Designing a nanobody against a bacterial DUF503 protein

Our target was a bacterial DUF503 domain-containing protein, possibly just one domain of it. The site was a largely helical surface where aromatic and aliphatic side chains lay among charged ones.

Target sequence: MSQVIIEFAVGKPSSWLQEKLDGFVWVLDRNLRHNRLGQAEGCYEEGILQVRADGISLAEIRSLVDAFTESMRHHGERLIVHVREINAVE

Starting nanobody: QVQLQESGGGLVQAGGSLTLSCAVSGLNSDKISAGWFRQAPGKEREFVAAIMGSGGFKYYTDSVKGRFTISRDNAKNTVFLQMNSLKPEDTAVYYCAAKQSSISTRKTREGTEEYWGQGTQVTVSS

Here is the predicted structure of the unmutated complex.
Amino acid sequence: MSQVIIEFAVGKPSSWLQEKLDGFVWVLDRNLRHNRLGQAEGCYEEGILQVRADGISLAEIRSLVDAFTESMRHHGERLIVHVREINAVE
Amino acid sequence: QVQLQESGGGLVQAGGSLTLSCAVSGLNSDKISAGWFRQAPGKEREFVAAIMGSGGFKYYTDSVKGRFTISRDNAKNTVFLQMNSLKPEDTAVYYCAAKQSSISTRKTREGTEEYWGQGTQVTVSS
Repeated sequence: MSQVIIEFAVGKPSSWLQEKLDGFVWVLDRNLRHNRLGQAEGCYEEGILQVRADGISLAEIRSLVDAFTESMRHHGERLIVHVREINAVE
Repeated sequence: QVQLQESGGGLVQAGGSLTLSCAVSGLNSDKISAGWFRQAPGKEREFVAAIMGSGGFKYYTDSVKGRFTISRDNAKNTVFLQMNSLKPEDTAVYYCAAKQSSISTRKTREGTEEYWGQGTQVTVSS
């Protein structure tokens, strides 16, 4: 099973940004569970929010992440983000 | 006490439009994410659209992109789903769901509360 990993370099995010990140993970997870037989889970540690998702392609997740980060930029939050895929080992 | 109440469903001809409303009480509108889900007869409930927080990011399932628009009125603590160019395949019970945002992003499983409405029927005749 392939996973997509999103890593947001957020440091100590404002409470406003924390709420938006929490919402991003929730929306992604709900869509994957209800529409894709997948899920997403976030874990924040050492200034990085890592989101692990299955049931979604790298191209789709990059499109979603780009839209989210652009929205955050419009609200004055510039996010550094890295998206990668971990291929399943069969 | 948190309550979500959907309204605006009904019978409409294919090609028509409807606006669904979800009134949210007991939560701070600036801090919630909300979404719409639907369940057609004999099918699993599916995700339709969501809006994060006070009106920032919106996300749609592919089958409704370009036809449906989610929005919110923070002053009235109400979330809307504008449905245009309706098709018989859009016939379903539509549910509103909302999540009170947790301030912690550490392990999203803890401290997260999710609420659901009772649903409103949308029937699209051909």

All structures and outcomes here were predicted by a model, and none was measured. Numbering runs sequentially along each chain, not by an antibody scheme, and every replacement is in the binder.

At the start, the binder's CDR2 residues Met52, Phe57 and Tyr59 covered a hydrophobic target patch that included Val27, Leu64 and Phe68. Binder Lys31 formed a salt bridge with target Glu19, while CDR3 reached target Trp26 and Arg30. Each variant was built on the best design so far, the incumbent, and compared with it.

1. We begin with p.Lys31His + p.Ala97Leu + p.Ile103Leu, which was predicted to weaken binding. In CDR1, a mostly neutral histidine would be a poor substitute for the lysine paired with target Glu19. The two CDR3 positions had only grazed the target. The variant could not be placed reliably, so the lost charge was only a possible cause.

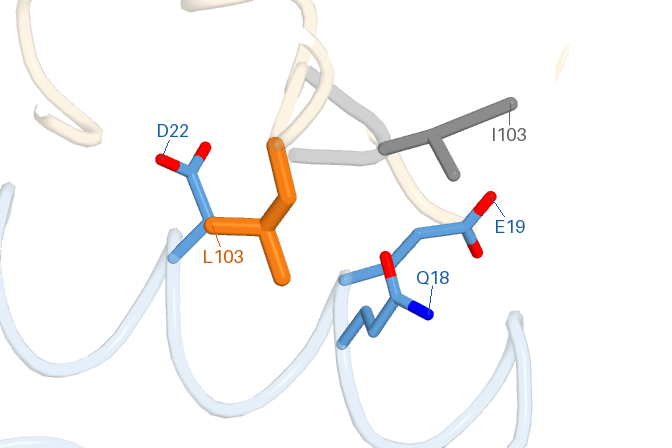
Binder p.Ile103Leu, overlaid on the earlier pose near target Gln18, Glu19 and Asp22, with the old side chain gray, the new one orange and target residues blue. Each close-up shows one of several predicted models, with close polar atoms joined by dashes; the text follows the consensus of the predictions, so the two can differ.

2. Next, p.Ala34Val + p.Thr105Tyr + p.Glu114Arg was also predicted to weaken binding. Of these binder residues, only Glu114 in CDR3 had been well engaged, hydrogen-bonding to target Trp26 and pairing with target Arg30. Reversing its charge plausibly turned attraction into repulsion, though no dependable structure emerged to show it.

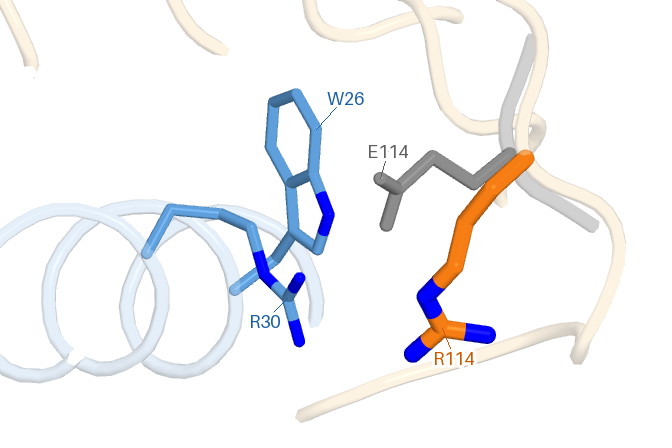
Binder p.Glu114Arg, overlaid on the earlier pose beside target Trp26 and Arg30.

3. With p.Lys31Arg + p.Met52Phe + p.Phe57Tyr, predicted binding weakened. The binder's flexible Met52 had fitted against target Gly23, Phe24, Val27 and Phe68, where a rigid ring might have been awkward. Tyrosine at 57 added a hydroxyl to a ring with nonpolar partners. The new arrangement remained uncertain.

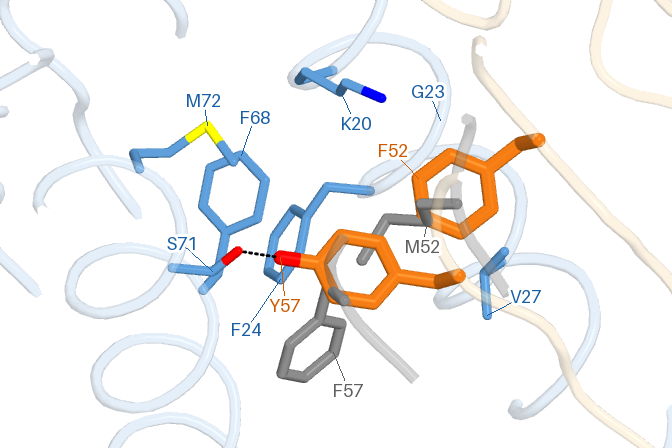
Binder p.Met52Phe + p.Phe57Tyr near target Phe24, Val27 and Phe68.

4. The CDR3 variant p.Lys99Arg + p.Arg106Ser + p.Glu114Asp was predicted to weaken binding. Binder Lys99 and Glu114 had both rested on target Trp26. Their replacements kept the charges but altered shape and reach, so aspartate may have fallen short of target Trp26 and Arg30. There was no reliable pose to check.

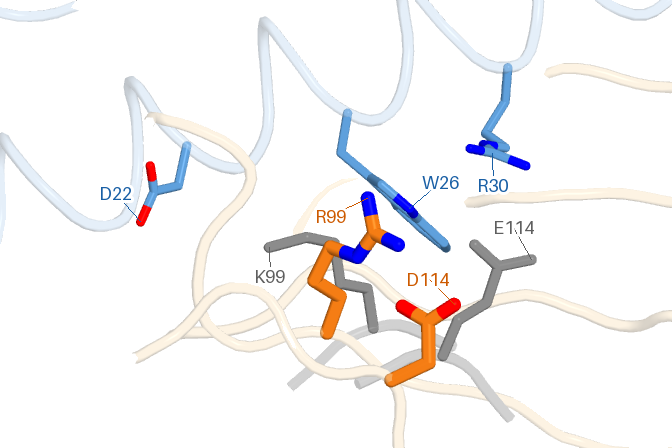
Binder p.Lys99Arg + p.Glu114Asp with target Asp22, Trp26 and Arg30.

5. In CDR2, p.Gly53Ala + p.Ser54Tyr + p.Tyr59Phe weakened predicted binding, leaving the starting design as incumbent. Binder Tyr59 had hydrogen-bonded to target Asn31, which a phenylalanine side chain cannot do. The other replacements added bulk near target Lys20. Either change could have hurt, and the model found no convincing placement.

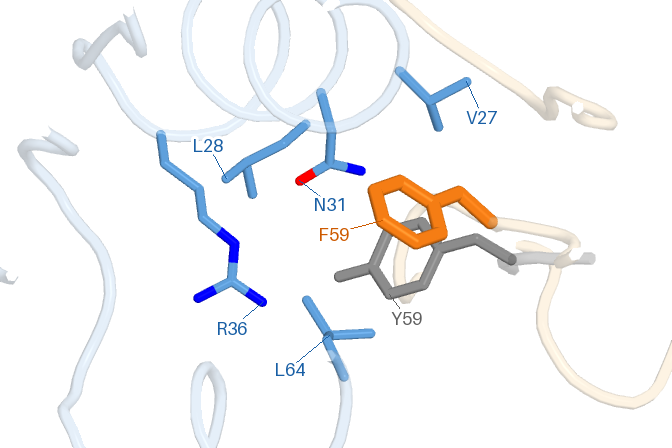
Binder p.Tyr59Phe near target Val27, Asn31 and Leu64.

6. The combination p.Ser33His + p.Thr105Ile + p.Arg109Phe was predicted to strengthen binding greatly, and it became the incumbent. In CDR1, Ser33 had simply leaned on target Trp26. Histidine kept that contact and hydrogen-bonded to target Asp22 and the backbone of target Glu19 and Gly23, as suits a ring that can both pack and form polar bonds. In CDR3, two scarcely engaged positions found partners: Ile105 met target Gln18 and Tyr44, and Phe109 met target Val25 and Trp26. The nanobody also shifted, bringing its framework Glu44 against target Arg36 and costing its Phe47 a backbone hydrogen bond to target Asn35. No single replacement could be given the credit.

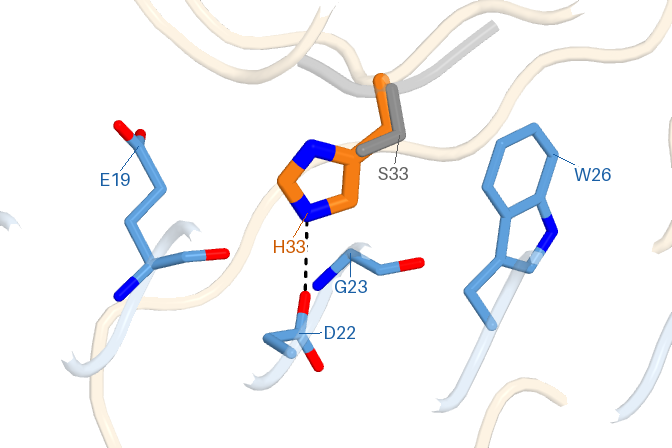
Binder p.Ser33His among target Glu19, Asp22, Gly23 and Trp26.

7. On this background, p.Lys99Arg + p.Lys107Ser + p.Thr108Val was predicted to weaken binding sharply. Binder Lys99 had paired with target Asp22 while lying against target Trp26, whereas positions 107 and 108 had no lasting contacts. Arginine's broader head may have fitted poorly, but the variant's pose was unresolved.

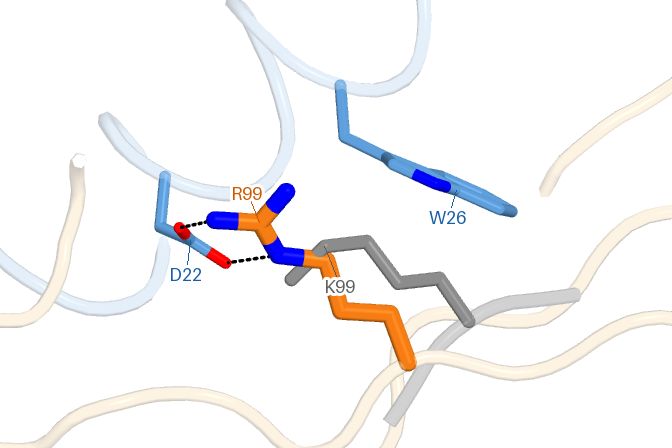
Binder p.Lys99Arg beside target Asp22 and Trp26.

8. For p.Ala34Met + p.Gly55Ala + p.Glu110Ser, the prediction was much weaker binding. Binder Ala34 in CDR1 had only brushed target Trp26, and the others, in CDR2 and CDR3, had no stable partners. No trustworthy pose emerged, and the contacts did not explain the loss.

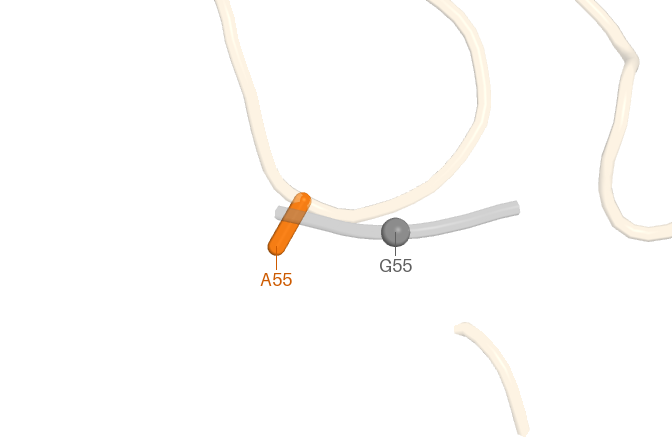
Binder p.Gly55Ala, with no target residue near enough to draw.

9. The variant p.Phe57Glu + p.Ser101Ala + p.Ile103Leu was predicted to weaken binding greatly. In the incumbent, Phe57 nestled among target Trp16, Lys20, Phe68, Ser71, Met72 and His75. Glutamate traded that packing for a salt bridge to target Lys20 and a hydrogen bond to target Ser71, probably a poor exchange in so hydrophobic a spot. Alanine at 101 also gave up serine's hydrogen bond to target Glu19.

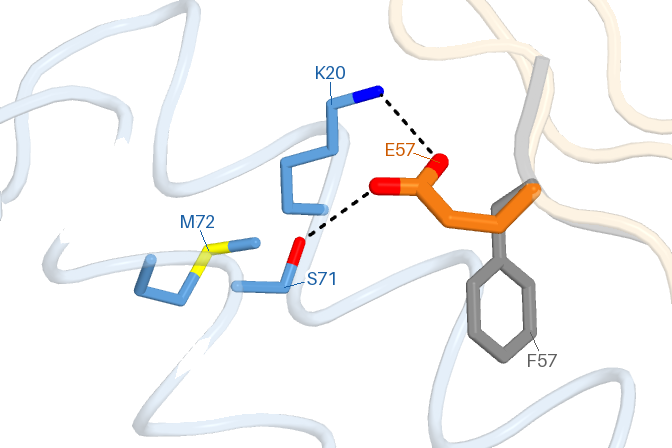
Binder p.Phe57Glu near target Lys20, Ser71 and Met72, with the old binder overlaid on the new pose.

10. With p.Gly55Asp + p.Ile103Asn + p.Thr108Val, predicted binding strengthened, and all three replacements were carried forward. In CDR2, where glycine had no steady partner, Asp55 hydrogen-bonded to target Trp16 and formed a salt bridge with target Lys20, apparently outweighing the nearby like charge of target Glu19. In CDR3, Asn103 only skimmed target Ser15, where isoleucine had packed, and Val108 stayed unengaged. Binder Ile105 gained a backbone hydrogen bond to target Gln18. Asp55 was a plausible contributor, but it was never tested alone.

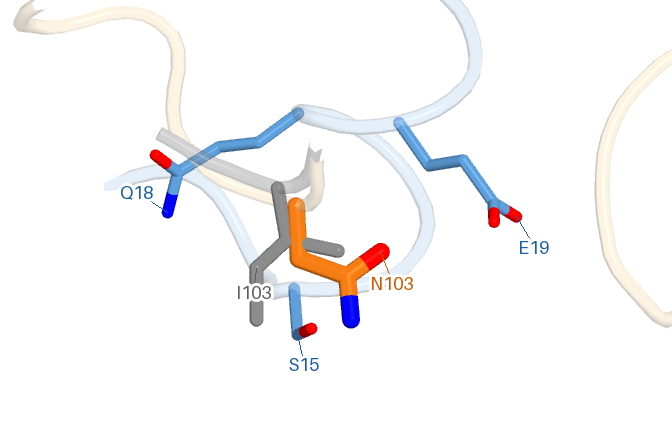
Binder p.Ile103Asn near target Ser15, Gln18 and Glu19.

11. Then p.Tyr59Ser + p.Ser101Lys + p.Ile105Val was predicted to weaken binding severely. Binder Tyr59 had covered target Ala67 and Phe68, and binder Ile105 had reached target Gln18, Leu21, Tyr44 and Leu49. Smaller side chains probably filled these surfaces less well, while lysine may have been too long to replace serine's bond to target Glu19. The new contacts could not be established.

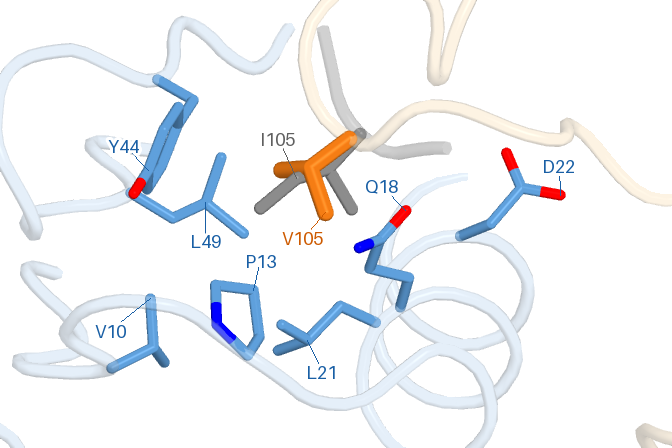
Binder p.Ile105Val among target Gln18, Leu21, Tyr44 and Leu49.

12. For p.Gly53Lys + p.Ala98Phe + p.Asn103Leu, the model predicted far weaker binding. The original residues had made only glancing contacts, near target Lys20, Trp26 and Ser15 respectively. Crowding at the two small positions was conceivable, but without a credible pose the cause stayed open.

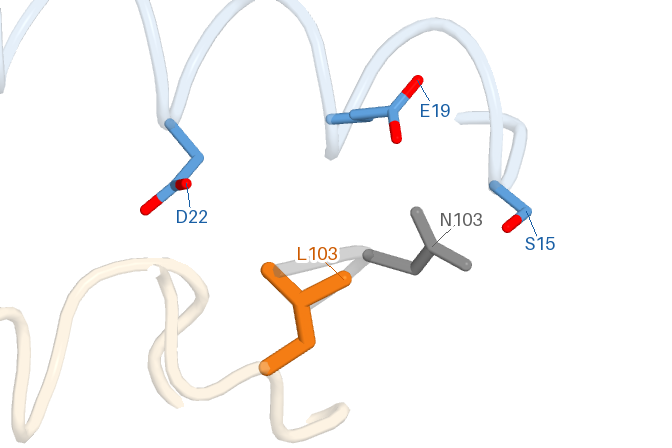
Binder p.Asn103Leu, overlaid on the earlier pose near target Ser15, Glu19 and Asp22.

13. The set p.Tyr59Ala + p.Ser102Phe + p.Ser104Phe was predicted to weaken binding greatly. It removed the CDR2 ring from target Ala67 and Phe68, and put large rings into CDR3, where Ser102 had made a backbone hydrogen bond to target Asp22. Lost packing or a distorted loop might explain why the model could not settle on a complex.

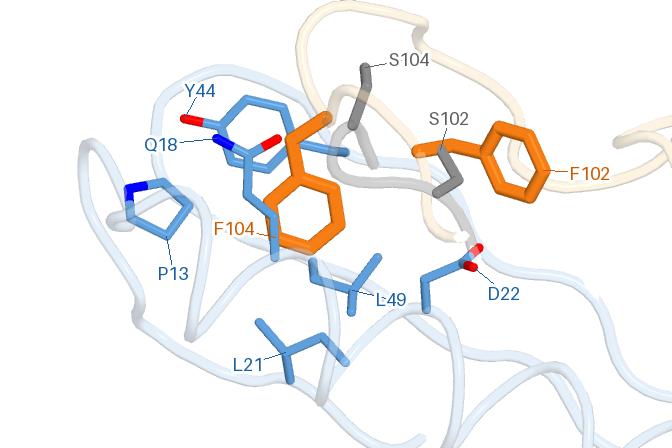
Binder p.Ser102Phe + p.Ser104Phe near target Gln18, Asp22 and Tyr44.

14. With p.Asp55Glu + p.Asn103Thr + p.Tyr115Trp, predicted binding weakened. Binder Glu55 kept aspartate's interactions with target Trp16 and Lys20, Thr103 rested on target Ser15, and Trp115 found no steady partner. Elsewhere some contacts formed, but binder Phe37 lost target Val27 and binder Ile105 lost target Leu21. Those indirect losses may have mattered, since the local contacts offered little explanation.

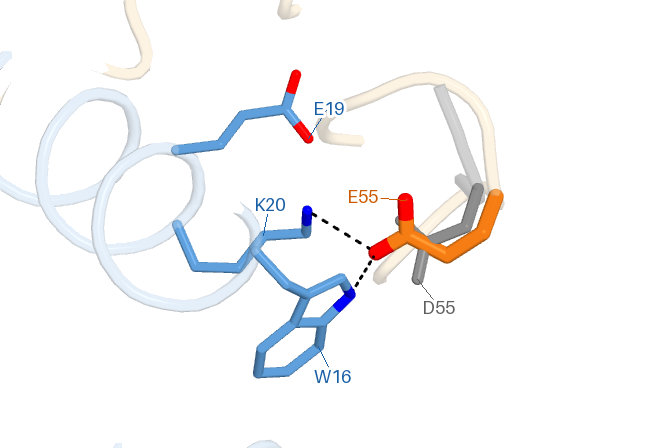
Binder p.Asp55Glu with target Trp16, Glu19 and Lys20.

15. In CDR3, p.Lys99Glu + p.Arg106Gln + p.Phe109Trp left predicted binding essentially unchanged, so the incumbent stayed. Position 99 remained on target Trp26 but switched its salt bridge from target Asp22 to Arg30. Target Asp22 instead paired with binder Lys107 and hydrogen-bonded to binder Trp109, which lay against target Val25, Gly42 and Leu49. Binder Gln106 kept the contact with target Tyr44. Gains and losses seemed to balance.

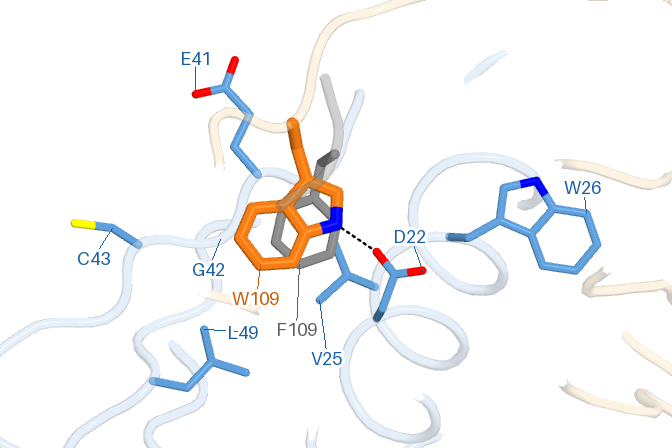
Binder p.Phe109Trp near target Asp22, Val25, Gly42 and Leu49.

16. The variant p.Gly53Asn + p.Asp55Phe + p.Phe109Thr was predicted to weaken binding sharply. Binder Phe55 lay against target His75, abandoning aspartate's polar bonds to target Trp16 and Lys20. Binder Asn53 hydrogen-bonded to that lysine, and the smaller Thr109 still touched target Val25. However, the nanobody shifted and its Phe37 left target Val27 and Asn31, and the new contacts apparently did not compensate.

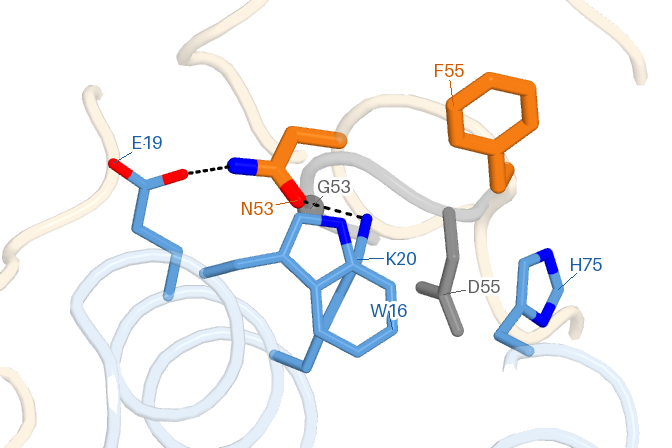
Binder p.Gly53Asn + p.Asp55Phe near target Trp16, Lys20 and His75, with the old binder overlaid on the new pose.

The best design overall was variant 10, carrying p.Ser33His + p.Gly55Asp + p.Ile103Asn + p.Thr105Ile + p.Thr108Val + p.Arg109Phe. It was predicted to bind far more strongly than the start, through a confidently modelled interface.

Final sequence: QVQLQESGGGLVQAGGSLTLSCAVSGLNSDKIHAGWFRQAPGKEREFVAAIMGSDGFKYYTDSVKGRFTISRDNAKNTVFLQMNSLKPEDTAVYYCAAKQSSNSIRKVFEGTEEYWGQGTQVTVSS

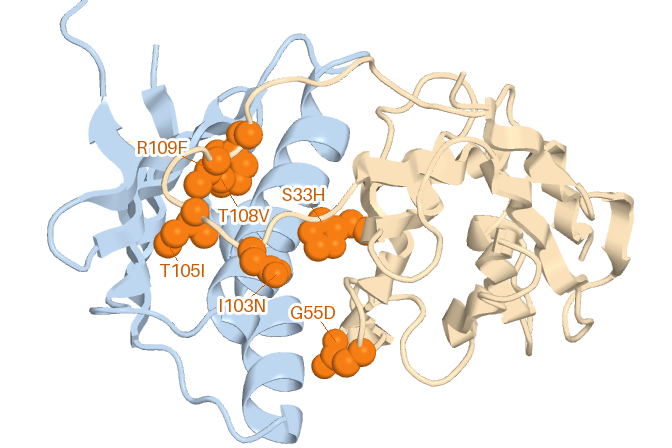
The whole final complex, with the target pale blue, the binder pale orange and side chains that differ from the start as orange spheres.

So what did this target want? At the center, the predictions favored polar side chains that also packed: binder His33 and Lys99 against target Asp22 and Trp26, with a small Ser101 bonding to target Glu19. Around these they favored hydrophobic cover, with aromatic rings at binder 57 and 59 near target Phe68, isoleucine at 105 against target Leu21 and Tyr44, and an aromatic at 109 on target Val25. Framework Phe37 and Phe47 covered target Val27, while binder Asp55 and Glu114 matched the charges of target Lys20 and Arg30.

The predictions disfavored variants that put a charge at binder 57, shrank 59, reversed the charge at 114, or added bulk to small loop residues such as 53, 98 and 102. Because replacements always came in groups, each of these preferences remained an inference.